Side-chain edits in an antibody against a KTSC domain protein

The target is a KTSC domain-containing protein from Pedobacter agri, with the sequence: MKNYQLTITVGTDNRKFDLAEYMFHDGERCKYHVFENGILLAAFVPDHHNFLQLCKNPGHLDDDLVDLLADSLESHIPPIPKVI

The starting antibody Fv, numbered sequentially along each chain, is: VH: QVQLVQSGGEVKKPGASVKVSCKASGYTISDYAISWVRQAPGQGLEWMGWIYSSIDSTNYEQKFQGRVTMTTDTSTGTAYMELRSLTSDDTAVYYCARILGIENPRFARRIFAVWGQGTTVTVSS VL: DIQLTQSPDSLAVSLGERATINCKSSQSLYSSVLGKNKLAWYQQKPGQPPKLLIYWASTRASGVPDRFSGSGSGTDFTLTISSLQAEDVAVYYCQQTYSGSPTFGGGTKVDIK

Backbone model:
């Protein structure tokens, strides 16, 4: 599992999100977990096209914020390999 | 060449279940989400849920939660929708629909580009 | 759920004349990530499934004639048939593709006058 912080502009606000990336051997199907202030908001998994799809939505995020998070993950954050 | 072909119409009694099939051809069924949409006689369109087997995801409209099961059989390229505990209010034409096929499917997630021919389910006593 | 209100419920238009159908959403359908309004239009002829005409408010689906156009933004949207043909007699539905459960407008029946 790797941790990373991402700042995204949502409307007029700059919001900080913590990202946890799980490796396939971690037993977690949702590769990317997105937190805000320690609360899990959403998790994502790559599809057959290698684009992120919403895997879990405990934060009940609307699709626009989901798309914004997914787009940011797809373009901004390379995963940091997990040290075994 | 992309087609969705559904099973034939059915007549059911209240309390029974119905299972409608939707055979996909011209693409791999797991590549895009399949939605089920129904239309009661003389009424508009009502979304029931979707399945996206690429990510093992199903999502059911709240009204149908607990009564509906959506599955795929990737070996035959067939999607299924089972609706249980039927009432006369479930009399409708049932459609399967595939999302628009674009490079990033996340942006087409509610756009229904390919439709099955429809399956009439009549629930009467 | 996002509610969609279509108007009128029905209209009759002479062949070759313009048909205009309106759809109003209970909230904005604009996506800043996509830069598009997430609204679709469908045509449904009797005994047939719906057919996708327009997505993202103004993008014509493949194979849809140029006489069909979509416009509008935010909460107010319009489908225009610039020169009505006989084969355009149908019910037309708007659908929000923005969030949550997909929801449809109540439909607009278009007939030849």
């Amino acid at each position: 599992m790797k941790n990373y912080q991402l700042t995204i502009t949502v409307g007029t606000d700059n919001r900080k999100f913590d990202l946890a990336e799980y490796m396939f051997h971690d037993g977690e199907r949702c590769k990317y977990h997105v937190f805000e202030n320690g609360i899990l908001l959403a998790a994502f998994v790559p599809d057959h096209h290698n684009f992120l799809q919403l895997c879990k939505n405990p934060g009940h995020l609307d699709d626009d914020l989901v798309d914004l998070l997914a787009d940011s993950l797809e373009s901004h954050i390379p995963p940091i390999p997990k040290v075994i | 060449q992309v087609q969705l072909v559904q099973s034939g119409g059915e007549v059911k009694k209240p309390g029974a279940s119905v299972k409608v099939s939707c055979k996909a051809s011209g693409y791999t069924i797991s590549d895009y989400a399949i939605s089920w949409v129904r239309q009661a006689p003389g009424q508009g369109l009502e979304w029931m849920g979707w399945i996206y087997s690429s990510i093992d995801s199903t999502n059911y409209e709240q009204k149908f939660q607990g009564r509906v099961t959506m599955t795929t059989d990737t070996s035959t390229g067939t999607a299924y929708m089972e609706l249980r505990s039927l009432t006369s209010d479930d009399t409708a034409v049932y459609y399967c629909a595939r999302i628009l096929g674009i490079e990033n499917p996340r942006f087409a997630r509610r756009i229904f580009a390919v439709w099955g021919q429809g399956t009439t389910v009549t629930v009467s006593s | 759920d996002i509610q969609l209100t279509q108007s009128p419920d029905s209209l009759a238009v002479s062949l070759g004349e313009r048909a205009t159908i309106n759809c109003k959403s209970s909230q904005s359908l604009y996506s800043s990530v996509l830069g598009k309004n997430k609204l679709a239009w469908y045509q449904q002829k009797p005994g047939q499934p719906p057919k996708l005409l327009i997505y993202w408010a103004s993008t014509r689906a493949s194979g849809v004639p140029d006489r069909f156009s979509g416009s509008g933004s935010g909460t107010d949207f319009t489908l225009t048939i610039s020169s009505l043909q006989a084969e355009d007699v149908a019910v037309y539905y708007c659908q929000q593709t923005y969030s949550g459960s997909p929801t449809f407008g109540g439909g607009t029946k278009v007939d030849i006058k």

All structures and changes in binding described here are computational predictions, not laboratory measurements.

The first mutant changes heavy Arg106 to Lys and heavy Arg109 to Ile. Arg106 forms salt bridges with target Asp67 and Glu74, hydrogen-bonds to the Leu52 backbone and rests against Ala70, while Arg109 pairs with target Asp63 and Asp67. The mutant is expected to be a much weaker binder and cannot be placed reliably on the target. Isoleucine removes a charge facing an acidic helix, and lysine probably cannot reproduce arginine's spread of hydrogen bonds.

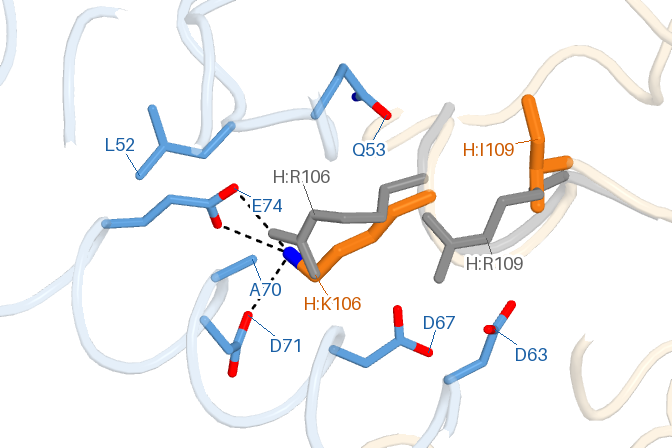
Heavy Arg106 to Lys and Arg109 to Ile near target Asp63, Asp67 and Glu74, with old side chains gray, new ones orange and target residues blue. The close-ups each come from a single predicted structure, whose polar contacts are dashed; the description keeps to bonds found in a majority of the models.

Heavy Arg106 to Lys is next paired with light Lys38 to Glu, at a position that forms a salt bridge with target Asp67. The pair is predicted to be strongly deleterious. No dependable complex emerges; Glu38 may repel Asp67, although Lys106 could equally be responsible.

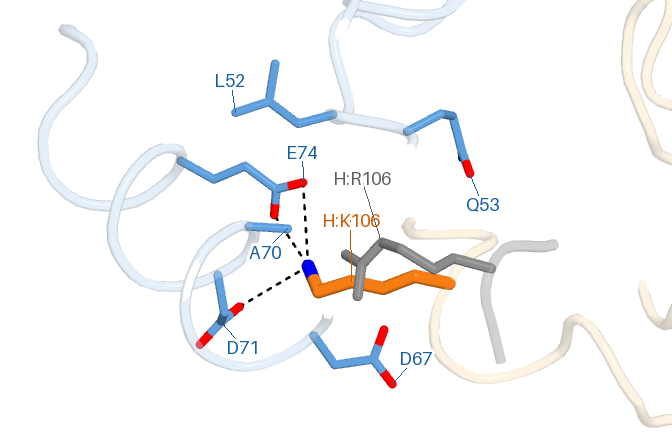
Heavy Arg106 to Lys near target Leu52, Asp67 and Glu74.

Another mutant makes heavy Ile55 to Val and heavy Ile102 to Val. Ile55 lies against target Val45, Asp47 and Gln53 and bonds through its backbone to Arg29, whereas Ile102 has no regular partner. The prediction is neutral, and the starting antibody remains the working design. Val55 keeps the same contacts and Val102 gains none, so the extra methyl groups seem dispensable.

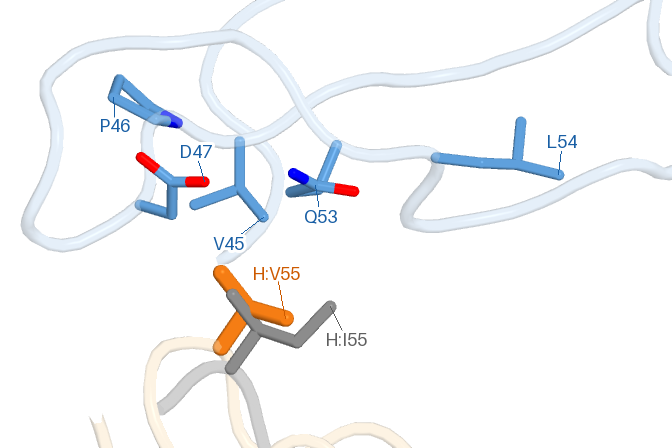
Heavy Ile55 to Val beside target Val45, Asp47 and Gln53.

Heavy Tyr52 to Ser, Arg106 to Tyr and Arg109 to Tyr together replace both helix-binding arginines and a ring that touches target Gln53 and hydrogen-bonds to Asp47. A much weaker binder is expected. The binding mode becomes uncertain, plausibly because neutral tyrosines cannot balance the helix's charge and serine is too small to replace the ring.

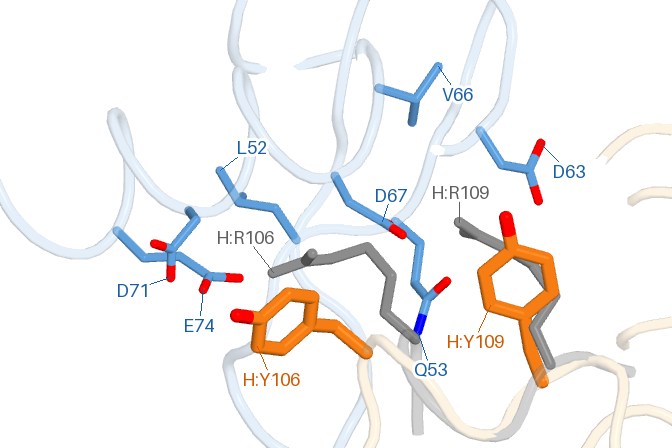
Heavy Arg106 to Tyr and Arg109 to Tyr near target Asp63, Asp67 and Glu74, with the mutant laid onto the earlier design's pose.

Heavy Tyr32 to Leu and light Val33 to Arg alter residues lying against target His49 and against target Asp67 and Leu68, respectively. These edits are predicted to be neutral and are not kept. Arg33 retains the valine's contacts and adds a salt bridge to target Asp71, but Leu32 leaves His49 and heavy Tyr52 loses its bond to Asp47. Gains and losses may cancel.

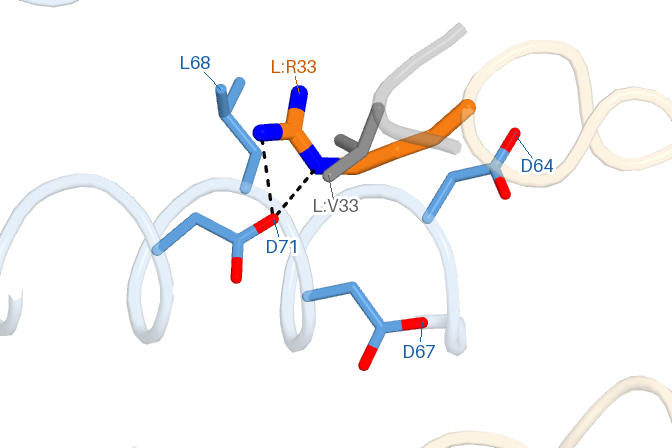
Light Val33 to Arg beside target Asp67, Leu68 and Asp71.

The next edits are heavy Tyr52 to Lys, heavy Asp56 to Tyr and light Ser32 to Glu. On the target, Tyr52 engages Asp47 and Gln53, Asp56 touches Arg29, and Ser32 hydrogen-bonds to Asp64. This mutant is expected to be a weaker binder. Its placement is unreliable, so the cause is unclear, though losing the ring and putting glutamate beside Asp64 are both plausible costs.

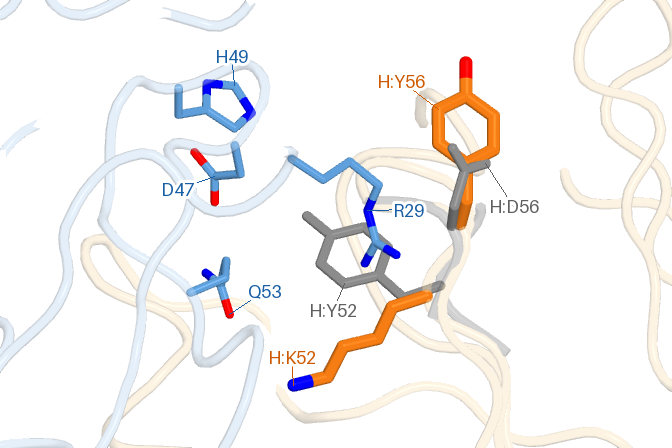
Heavy Tyr52 to Lys and Asp56 to Tyr near target Arg29, Asp47 and Gln53.

Heavy Ile55 to Val and Ile102 to Val return with heavy Phe107 to Tyr, whose original ring rests on target Asp67. The combination is predicted to be beneficial and becomes the working design. Tyr107 keeps that contact and adds a hydrogen bond to target Asp71, although light Ser32 loses its bond to Asp64. Since the valines alone are neutral, the new hydroxyl is the likely source of the gain.

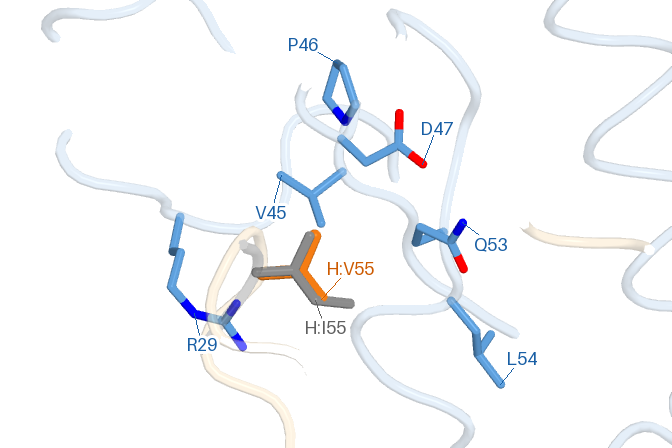
Heavy Ile55 to Val among target Arg29, Val45, Asp47 and Gln53.

From there, heavy Val55 to Ile, heavy Tyr107 to Pro and light Lys38 to Tyr restore the original residue near target Val45 and replace partners of target Asp67 and Asp71. The result is expected to be a far weaker binder. Pro107 only grazes Asp67 and misses Asp71, Tyr38 offers Asp67 a hydrogen bond instead of a salt bridge, and contacts at target His48 and His49 are lost. Ile55 was tolerated earlier, which points to the other edits; proline may also distort the loop.

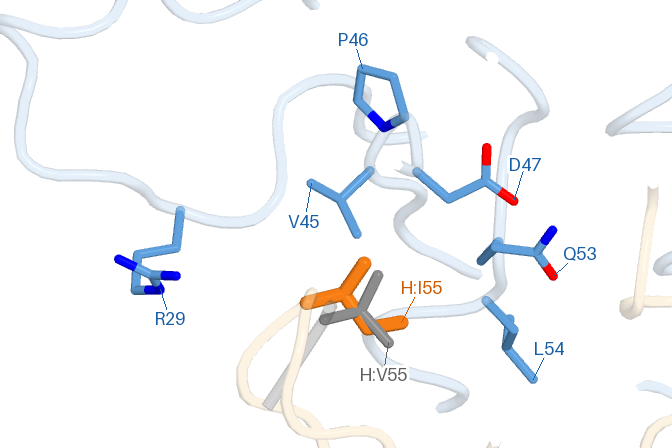
Heavy Val55 to Ile among target Arg29, Val45, Asp47 and Gln53.

Heavy Tyr32 to Phe changes the ring against target His49, and heavy Ala108 to Thr changes a residue without a regular partner. This mutant is expected to be a stronger binder and is carried forward. Neither new side chain holds a lasting contact, so the local contacts do not explain the gain. A small resettling may: bonds to target Asp47, His48 and His49 give way to ones from heavy Asn104 and Arg106 to target Gln53, and from heavy Ser57 to the target Cys55 backbone.

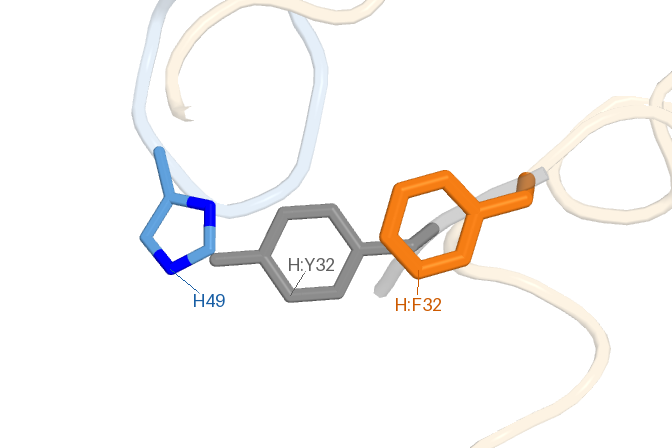
Heavy Tyr32 to Phe near target His49.

Heavy Val55 to Glu and Arg110 to Asp put acids in place of a residue touching target Val45 and Arg29 and one paired with target Asp63. The effect is predicted to be neutral, leaving the working design unchanged. Neither acid engages the target, but heavy Trp50 and Arg109 now touch target Leu54 and heavy Ser57 lies against Cys55, perhaps compensating.

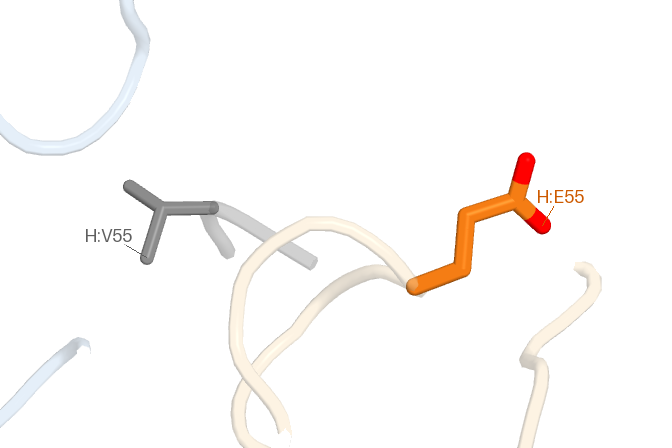
Heavy Val55 to Glu, with the old binder laid onto the new pose and no target residue close enough to draw.

Heavy Val55 to Glu is then combined with heavy Tyr107 to Arg, replacing the ring that meets target Asp67 and Asp71. This pair is predicted to be deleterious. Arg107 forms salt bridges with both aspartates, while Glu55 again finds no partner and heavy Ser57 loses its bond to target Cys55. Added charge may not make up for the ring, though the arginine's effect is not isolated.

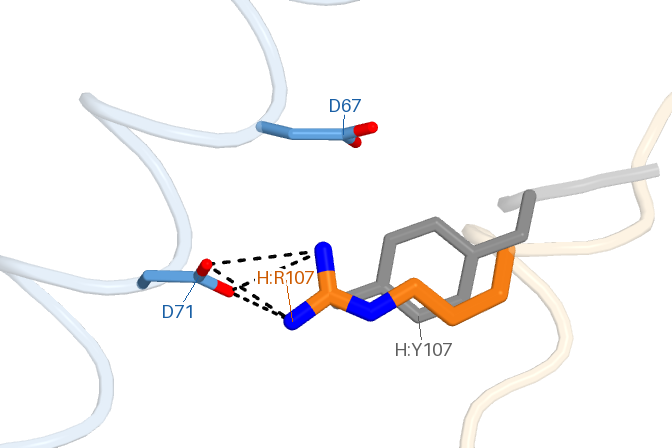
Heavy Tyr107 to Arg beside target Asp67 and Asp71.

The following mutant carries heavy Asp31 to Gly and Arg106 to Ser. Asp31 only brushes target His48, whereas Arg106 by now reaches target Leu52, Gln53, Asp67, Ala70, Asp71 and Glu74. It is expected to be a much weaker binder. No convincing complex forms, probably because serine is too short and lacks the charge to sustain that network.

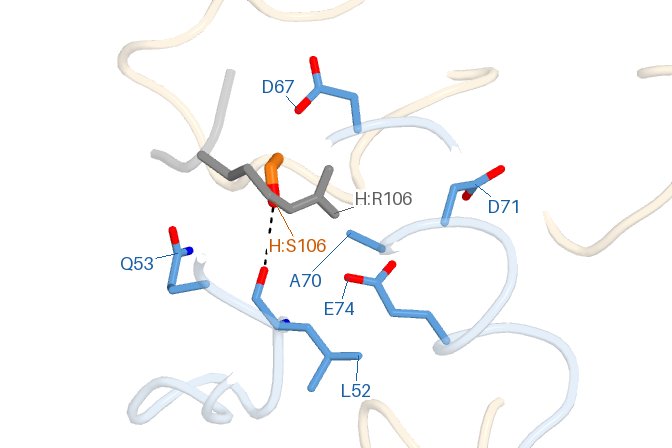
Heavy Arg106 to Ser near target Leu52, Asp67, Asp71 and Glu74.

Heavy Arg106 to Ser also appears with heavy Ser57 to Val, which removes a hydroxyl at the position bonded to the target Cys55 backbone. These edits are predicted to be strongly deleterious. The placement is again uncertain, and the shared loss of Arg106 is the simplest explanation.

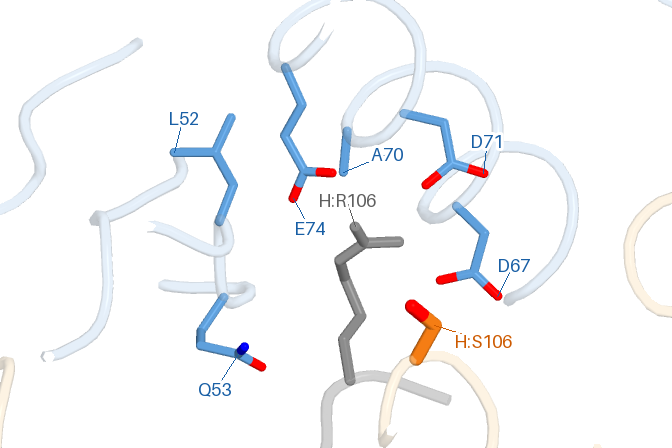
Heavy Arg106 to Ser near target Asp67, Asp71 and Glu74, with the mutant laid onto the earlier design's pose.

Heavy Tyr52 to Ser and light Val33 to Lys replace residues against target Gln53 and against target Asp64 and Leu68, respectively. A far weaker binder is expected. The antibody shifts, with Ser52 out of contact, Lys33 touching target Asp71, and heavy Val55 leaving target Val45. Because arginine was tolerated at light position 33, the missing ring is the likelier cause.

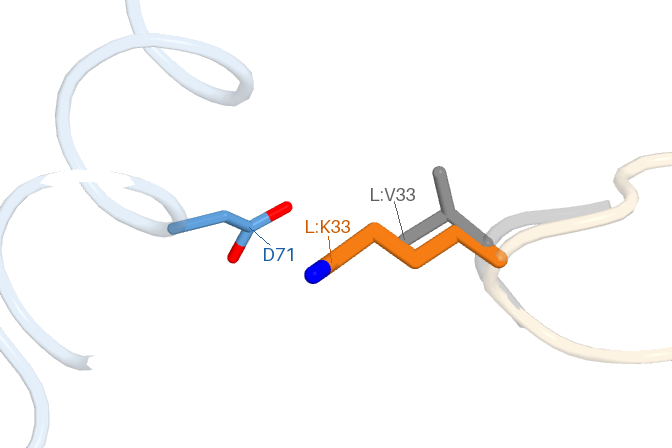
Light Val33 to Lys near target Asp71, with the old binder laid onto the new pose.

Heavy Ser57 to Gly, heavy Asn104 to Asp and light Tyr98 to Arg are tried together. On the target, Ser57 bonds to Cys55, Asn104 touches Phe51 and bonds to Gln53, and Tyr98 skims Asp62, Asp63 and Asp64. The set is predicted to be strongly deleterious. Without a reliable complex the cause is unresolved, although Asp104 gives up a hydrogen-bond donor and brings negative charge toward an acidic target.

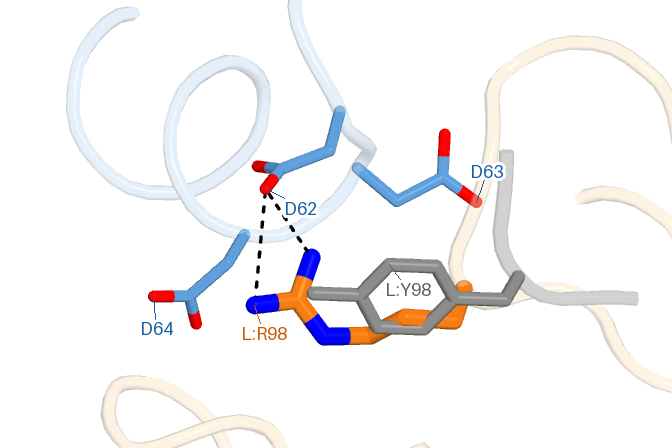
Light Tyr98 to Arg near target Asp62, Asp63 and Asp64.

Heavy Ser54 to Trp and light Gly100 to Thr enlarge residues that make no lasting contact in the working design. The mutant is expected to be a stronger binder and is adopted. Trp54 lies across target Val45, Asp47 and His48, hydrogen-bonds to the Pro46 backbone, and reaches Arg29 through its own backbone. Thr100 just brushes target Asp63, while light Lys38 loses its salt bridge there. The broad indole probably supplies the gain, though it is not tested alone.

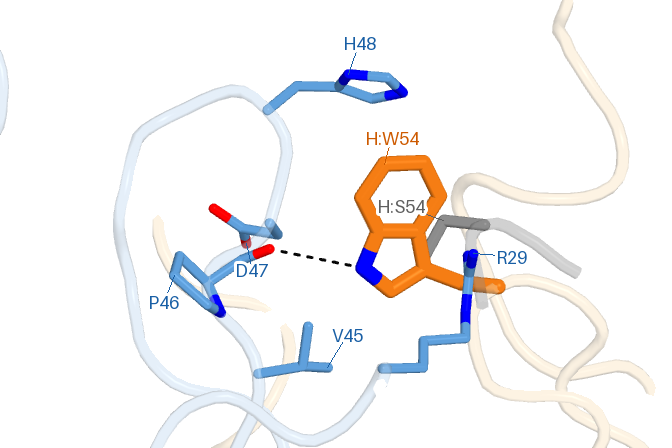
Heavy Ser54 to Trp against target Arg29, Val45, Pro46, Asp47 and His48.

This mutant is the best overall, with a confidently modelled interface, and is expected to be a much stronger binder than the start. It carries heavy Phe32, Trp54, Val55, Val102, Tyr107 and Thr108 with light Thr100, and its sequence is: VH: QVQLVQSGGEVKKPGASVKVSCKASGYTISDFAISWVRQAPGQGLEWMGWIYSWVDSTNYEQKFQGRVTMTTDTSTGTAYMELRSLTSDDTAVYYCARILGVENPRYTRRIFAVWGQGTTVTVSS VL: DIQLTQSPDSLAVSLGERATINCKSSQSLYSSVLGKNKLAWYQQKPGQPPKLLIYWASTRASGVPDRFSGSGSGTDFTLTISSLQAEDVAVYYCQQTYSTSPTFGGGTKVDIK

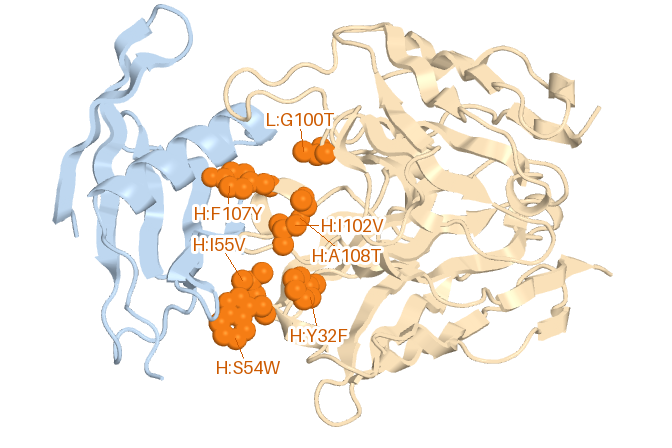
The final complex, with the target pale blue, the binder pale orange and side chains that differ from the start as orange spheres.

The predictions favor a binder that meets the target's acidic helix, from Asp63 to Glu74, with arginine at heavy positions 106 and 109, and with a tyrosine at heavy 107 that can hydrogen-bond to target Asp71. Heavy Arg110 appears more dispensable. On the target's strands, they favor a large aromatic at heavy 54 over Val45 to His48, a compact hydrophobic neighbor at heavy 55, and heavy Tyr52 and Asn104 against Gln53. They argue against replacing heavy Arg106, even with lysine, or Tyr52, and against proline or arginine at heavy 107 or acids at light 32 and 38, although all these edits were assessed only alongside others.